# Mutating a nanobody against the methyltransferase TrmO

The target was the tRNA (N6-threonylcarbamoyladenosine(37)-N6)-methyltransferase TrmO from Chloroflexota.

Target sequence: MKKICYHPIGYVENEYPDPVAPNAMQDVESRIVLQPDLMDGLQGLTPGQYIMILFHLHRSQGYALLQHPRGDVSQPLRGVFALRSPHRPNPIGVSIVPLLAIEGNVLRVRGLDAINGTPVLDIKPAEEHEKAYTL

Starting nanobody, numbered sequentially along the chain: QVQLVESGGGLVQPGGRLRLSCAASGFTFSVFSMQWYRQSPGTERELVAAISGDGDKTDYGDSVKGRFTISRDNAKTTVYLEMNSLKPEDTATYYCSAMNNFAFYWGRGTQVTVSS

The predicted pose of the binder on its target:
Amino acid sequence: MKKICYHPIGYVENEYPDPVAPNAMQDVESRIVLQPDLMDGLQGLTPGQYIMILFHLHRSQGYALLQHPRGDVSQPLRGVFALRSPHRPNPIGVSIVPLLAIEGNVLRVRGLDAINGTPVLDIKPAEEHEKAYTL
Amino acid sequence: QVQLVESGGGLVQPGGRLRLSCAASGFTFSVFSMQWYRQSPGTERELVAAISGDGDKTDYGDSVKGRFTISRDNAKTTVYLEMNSLKPEDTATYYCSAMNNFAFYWGRGTQVTVSS
Repeated sequence: MKKICYHPIGYVENEYPDPVAPNAMQDVESRIVLQPDLMDGLQGLTPGQYIMILFHLHRSQGYALLQHPRGDVSQPLRGVFALRSPHRPNPIGVSIVPLLAIEGNVLRVRGLDAINGTPVLDIKPAEEHEKAYTL
Repeated sequence: QVQLVESGGGLVQPGGRLRLSCAASGFTFSVFSMQWYRQSPGTERELVAAISGDGDKTDYGDSVKGRFTISRDNAKTTVYLEMNSLKPEDTATYYCSAMNNFAFYWGRGTQVTVSS
């Protein structure tokens, strides 16, 4: 298969450089710092809406095709394509989060499941109800 | 540097037992669930057992339930698999893994062979 390459559009900044407990980020604010030359792409985004953040798990070292959702051993095993888990062939994570503010090339969000320095691949608009599907 | 190092594999007769260990380093062990997977040539890797970060919940593949026991020692950053009543069908490379929202790690594997 032909290899495809992406470049980060920006990086996550927060106080958490290393993996933490699964729900520790729920109330944490993070900054997404975009490359300045991409700033016009933010036109039309409004604080108060939900956005979908696609990011690369740069610290992950593999995947499994069958997993307990979010590592919750009490849940039945599911195939990785039936989950939003980033522990997949291409380690792409997804979070749907409220956009708190836009300050130049910087977006402030809450509840982003990404550690400091995580490369951001893309941003798309989202609806709040889509957040509930976080398997 | 993250490492997961399995040990305790080997050759054993049917009906025998083995204890696998997986020593972990380079990450906060207690915030990760731990798993054992196995793979035989020509098959997909299958989940054998899983244990929550605090050790209070476990799960087992149907083919090993009642024979295998997963446990962990967070002070020693080690996960274990006690394997009893071993069958030729249990022959595989056994891998430990660590998972949470932020990262997934694999060990290098240890060979278990059940043969007369």

Nothing was measured in a lab, and all structures and effects on binding are a model's predictions.

The first mutant was F32Y+Y105N. In the nanobody, Phe32 of CDR1 rested on the target's Pro19, and Tyr105 of CDR3 on its Gln61. The pair was predicted to impair binding, so the starting design stayed. The model could not place the mutant reliably, leaving the cause unclear.

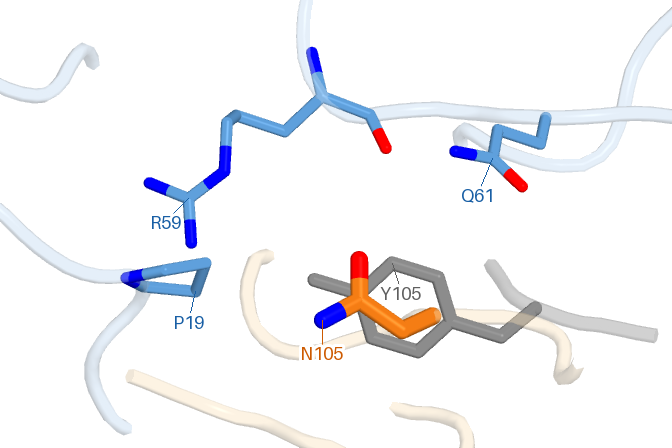
Y105N, with the old side chain gray, the new one orange, and target Pro19, Arg59 and Gln61 blue. Dashes in these pictures mark polar contacts in a single prediction; the discussion ignores those that don't recur across predictions.

T58I+M99Y changed CDR2's Thr58, which grazed target Val73, and CDR3's Met99, which lay against target Gln67 and His87. Predicted binding hardly moved, and neither mutation was kept. Tyr99 hydrogen-bonded to Gln67 and reached target Gly71, but the nanobody's Asp59 lost its hydrogen bond to target His68, perhaps cancelling the gain.

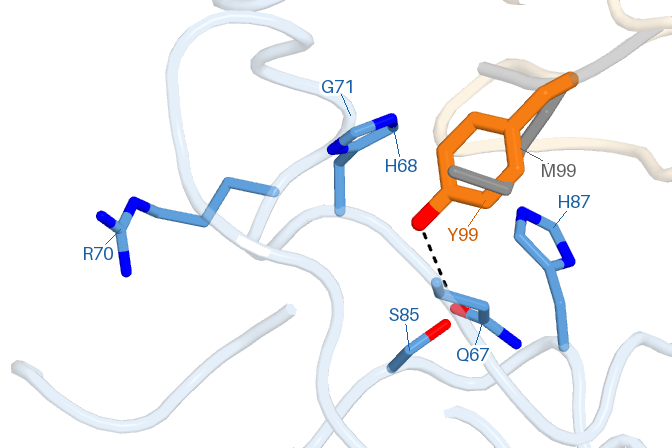
M99Y among target Gln67, His68, Gly71 and His87.

In CDR2, A50I+D59I replaced Ala50, which brushed target His68 and Val73, and Asp59, the hydrogen-bond partner of His68. By the model, this mutant was far less likely to bind. No dependable complex emerged, though isoleucine might have crowded position 50 and could not supply aspartate's side-chain hydrogen bond.

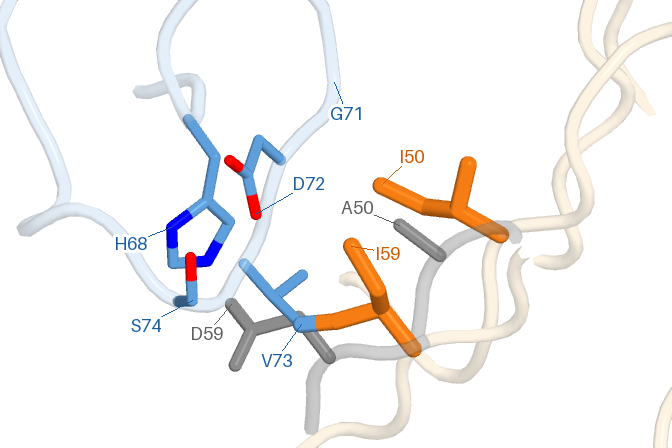
A50I+D59I near target His68, Gly71 and Val73.

V31I+K57H altered CDR1's Val31, in contact with target Val20 and Ala21, and CDR2's Lys57, against target Val73 and Ser74. The modelled interface improved, and this became the best design so far. Both new residues kept the same partners, while the nanobody's Ser52 gained contact with Val73 and its Trp106 lost packing against target Tyr63 and Ala64. The larger isoleucine may have covered its nonpolar patch better, though either mutation could be responsible.

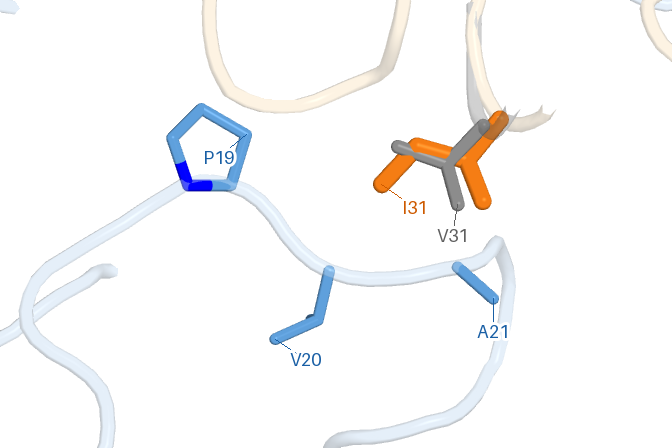
V31I beside target Pro19, Val20 and Ala21.

A50K+T58K put lysines into CDR2, where Ala50 now sat against target Val73 and Thr58 skimmed it. This was expected to reduce affinity sharply. The binding pose was uncertain, but long, charged side chains plausibly fitted poorly beside a valine.

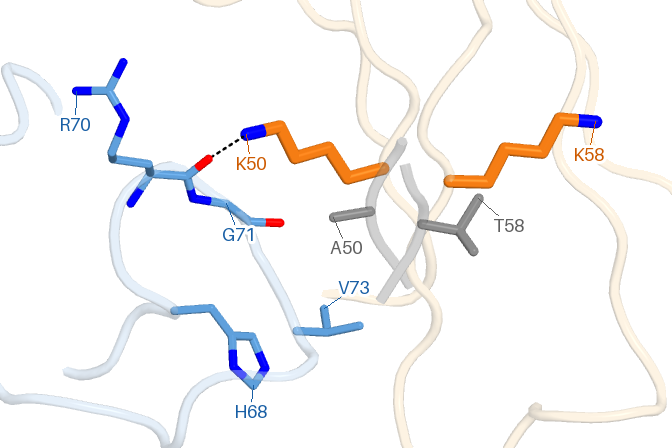
A50K+T58K near target His68, Arg70 and Val73.

F102Y+F104L changed two CDR3 rings. Phe102 nestled among target Pro19, Val20, Met25, Asp113, Ala114 and Ile115. Phe104 lay on target Gly62, Tyr63, Ala64 and His87, its backbone hydrogen-bonded to Ser60 and Gln61. Expected affinity stayed about level, and the pair was set aside. Tyr102 added a hydrogen bond to Asp113, while Leu104 gave up Gly62 and Ala64 and the nanobody's Tyr37 lost its contacts. Gains and losses may have balanced.

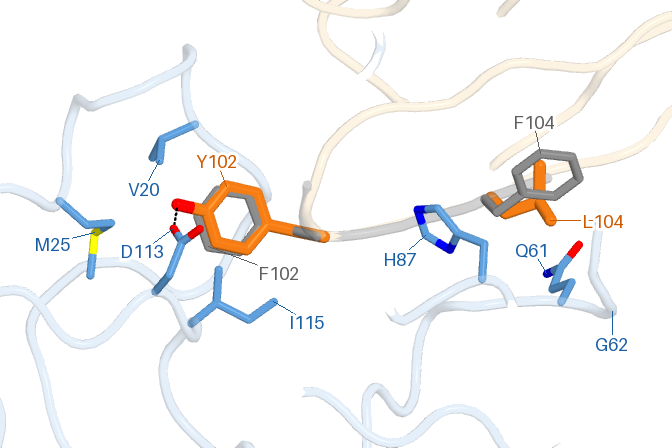
F102Y+F104L with target Met25, Gln61, His87 and Asp113.

N101M+A103S involved two loosely engaged CDR3 residues, Asn101 near target Pro22 and Arg70, and Ala103 near target Arg59 and Ser60. The modelled interface was about as good as before, so the best design so far stood. Met101 reached target Asp113 and Leu135 to no evident benefit, and Ser103 made only glancing contact.

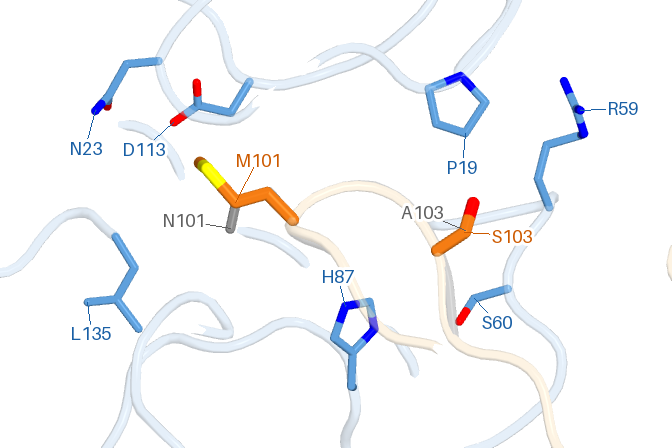
N101M+A103S with target Arg59, Ser60, Asp113 and Leu135.

S33T+N101P replaced the same Asn101 along with CDR1's Ser33, which only brushed target Gly71 and Val73. The pair was predicted to improve binding greatly and joined V31I+K57H in the best design so far. Thr33 pressed against Gly71 and hydrogen-bonded to its backbone, while Pro101 settled against target Pro22 and Arg70. Proline may also have stiffened CDR3 in a useful shape, but the two contributions could not be separated.

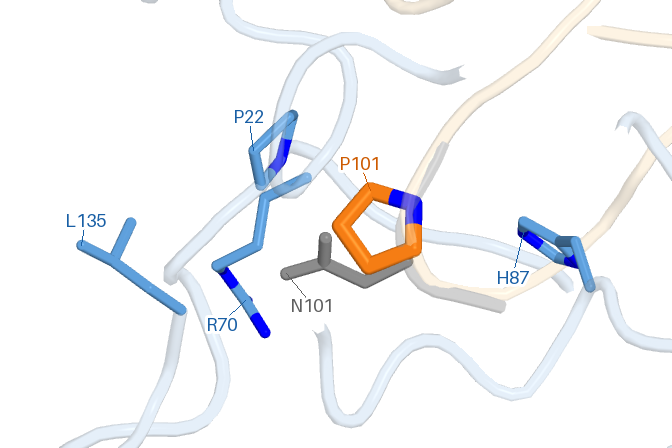
N101P beside target Pro22, Arg70 and His87.

M99N+F104L changed CDR3's Met99, now touching target Gln67, Gly71 and His87, and Phe104, which covered target Gly62 through Ala64 and His87. The modelled interface deteriorated. Asn99 hydrogen-bonded to His87 but lost methionine's packing, and Leu104 again missed Gly62 and Ala64. The new polar contact probably did not repay the lost surface.

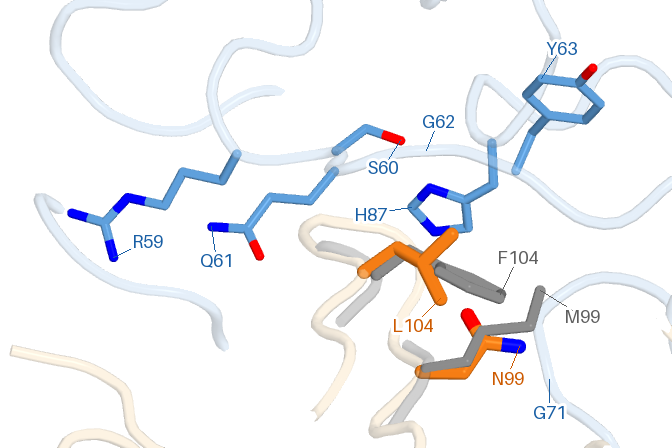
M99N+F104L with target Gly62, Tyr63, Gly71 and His87.

I31T+F104L combined the same Phe104 mutation with one at CDR1's Ile31, which leaned on target Val20 and Ala21. A large drop in affinity was expected. Thr31 held no stable contact, the nanobody's Phe32 and Thr33 lost packing, and its Asn100 lost a hydrogen bond to Val20. Since F104L had appeared in milder outcomes, a smaller, polar residue at 31 seemed the likelier cause.

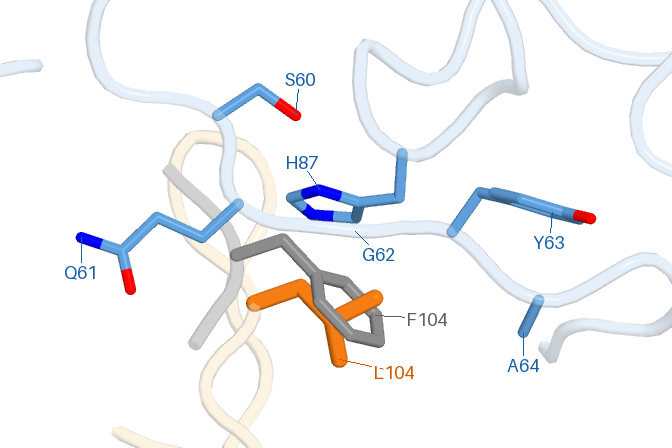
F104L beside target Gly62, Tyr63, Ala64 and His87.

In CDR3, P101F+F102Y replaced Pro101, against target Pro22 and Arg70, and Phe102, in the pocket around target Met25. The model judged this mutant less likely to bind. Tyr102 kept the pocket contacts, but Phe101 shifted to target Pro86 and Asp113, and the nanobody's Thr33 lost its packing. Losing proline's fit was a plausible explanation.

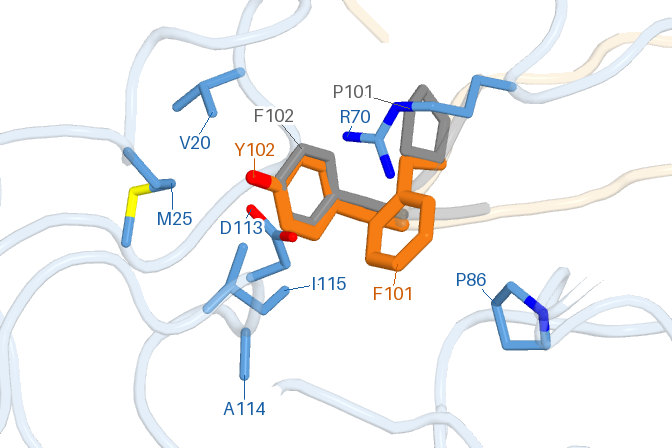
P101F+F102Y with target Met25, Arg70, Pro86 and Asp113.

F102A+Y105W exchanged CDR3's pocket-filling Phe102 and its Tyr105, which rested on target Gln61. Predicted binding was essentially unchanged, and the pair was not adopted. Ala102 retained only target Pro19, while Trp105 kept Gln61 and hydrogen-bonded to the backbone of target Arg59. Either tryptophan compensated, or the pocket mattered less than its contacts suggested.

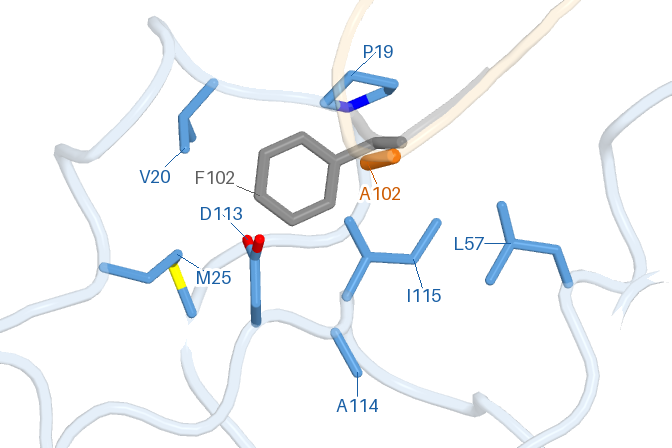
F102A among target Pro19, Val20, Met25 and Ile115.

F102R+A103L changed that pocket residue again, together with neighboring Ala103, which now touched target Arg59. These mutations were predicted to impair binding severely. Arg102 formed a salt bridge with target Asp113 but left the rest of the pocket, Leu103 contacted target Pro19 and Arg59, and the nanobody's Asn100 lost its bond to target Val20. Because alanine had been tolerated at 102, added charge or bulk seemed more to blame than the missing ring.

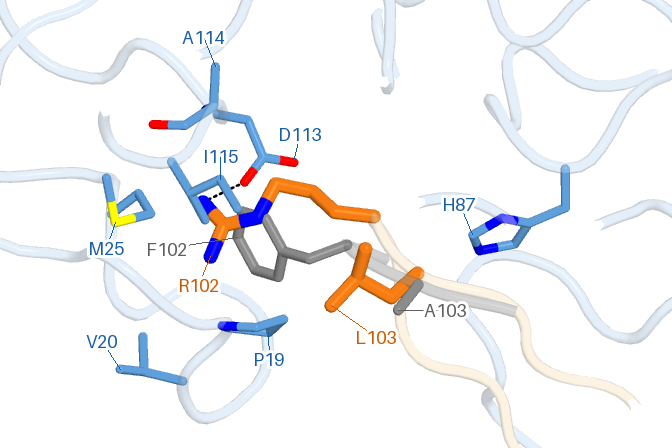
F102R+A103L with target Pro19, Val20, Met25 and Asp113.

M99L+Y105Q altered CDR3's Met99, against target Gln67, Gly71 and His87, and Tyr105, against target Gln61. Binding became much less likely, by the model. With no trustworthy pose to inspect, branching at 99 and loss of the ring at 105 both remained possible causes.

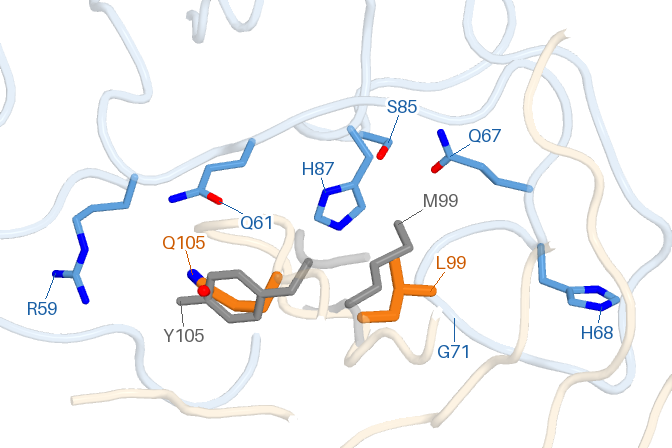
M99L+Y105Q near target Gln61, Gln67, Gly71 and His87.

D59G+A103K replaced CDR2's Asp59, hydrogen-bonded to target His68, and CDR3's Ala103, beside target Arg59. Expected affinity fell steeply, and the model settled on no convincing arrangement. Glycine had no side chain to offer His68, and lysine may have been repelled by Arg59.

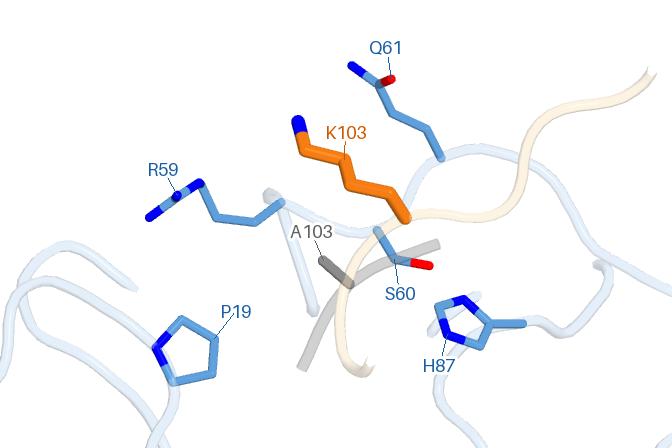
A103K near target Pro19, Arg59 and Ser60.

M99Q+P101D changed CDR3's Met99, on target Gln67, Gly71 and His87, and Pro101, on target Pro22 and Arg70. The modelled interface deteriorated badly. Asp101 made a salt bridge with Arg70 but lost Pro22, and Gln99 lost Gln67. Charge pairing apparently could not replace close packing here.

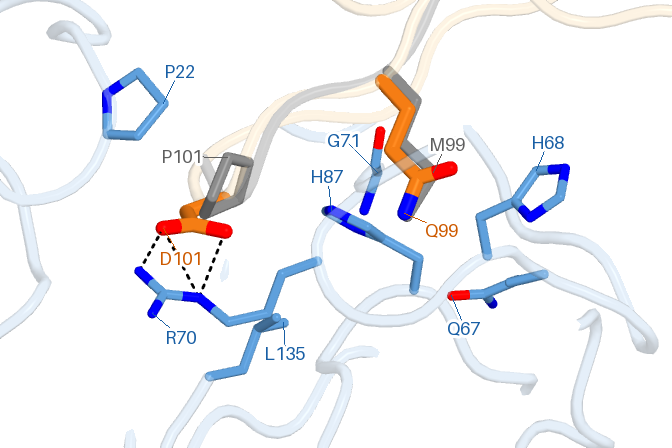
M99Q+P101D with target Pro22, Gln67, Arg70 and His87.

D59Q+N100T replaced CDR2's Asp59, the partner of target His68, and CDR3's Asn100, which hydrogen-bonded to the backbone of target Val20 and, through its own backbone, to target His87. The pair was expected to reduce affinity greatly. No reliable pose was found, although altered side-chain length and shape could have disrupted those bonds.

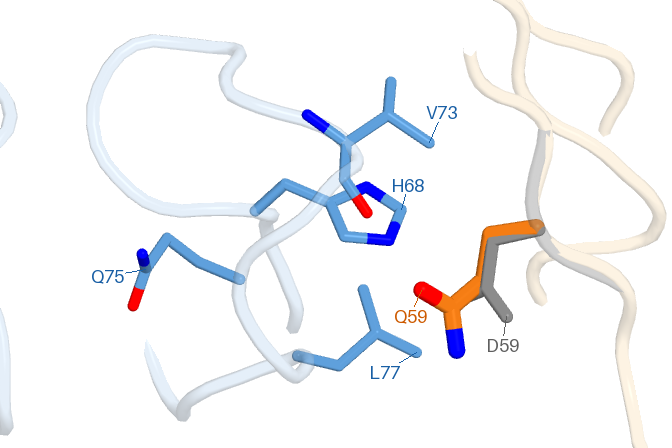
D59Q laid onto the earlier design's pose, near target His68, Val73 and Leu77.

The best design overall was V31I+S33T+K57H+N101P. It was predicted to bind far better than the starting nanobody, with moderate confidence in the modelled interface.

Final sequence: QVQLVESGGGLVQPGGRLRLSCAASGFTFSIFTMQWYRQSPGTERELVAAISGDGDHTDYGDSVKGRFTISRDNAKTTVYLEMNSLKPEDTATYYCSAMNPFAFYWGRGTQVTVSS

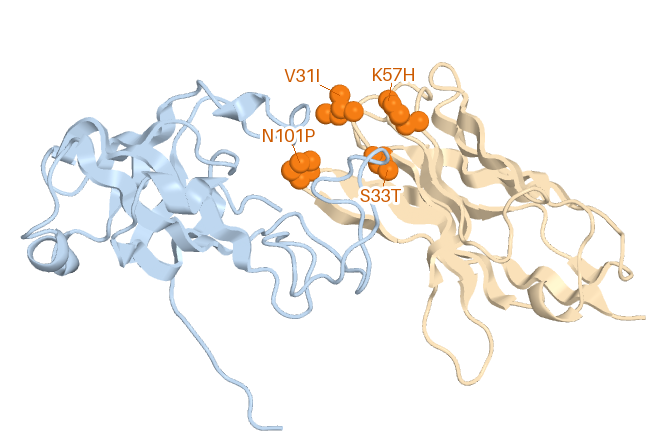
The whole final complex, with the target pale blue, the nanobody pale orange and its mutated side chains as orange spheres.

The predictions favored a binder fitted closely to this target's loops. In CDR1, that meant nonpolar Ile31 on target Val20 and Ala21, and Thr33 bonded to the backbone of target Gly71. In CDR2, it meant small Ala50 and His57 beside target Val73, and Asp59 at target His68. The framework's Tyr37 and Trp106, never varied, hydrogen-bonded to the target's backbone.

In CDR3, the model favored Met99 spanning target Gln67, Gly71 and His87, Asn100 bonded to target Val20, and Pro101 against target Pro22 and Arg70. It also favored a small residue at 103 and aromatic rings at 104 and 105. Phe102 filled the pocket at target Met25, although tyrosine and alanine were each tolerated in one pairing.

Mutations always came in pairs, so these single-position preferences remain inferences. The predictions argued against bulk at nanobody positions 50 and 103, replacing Asp59, putting a small polar residue at 31, and trading packing at 101 or 102 for a salt bridge.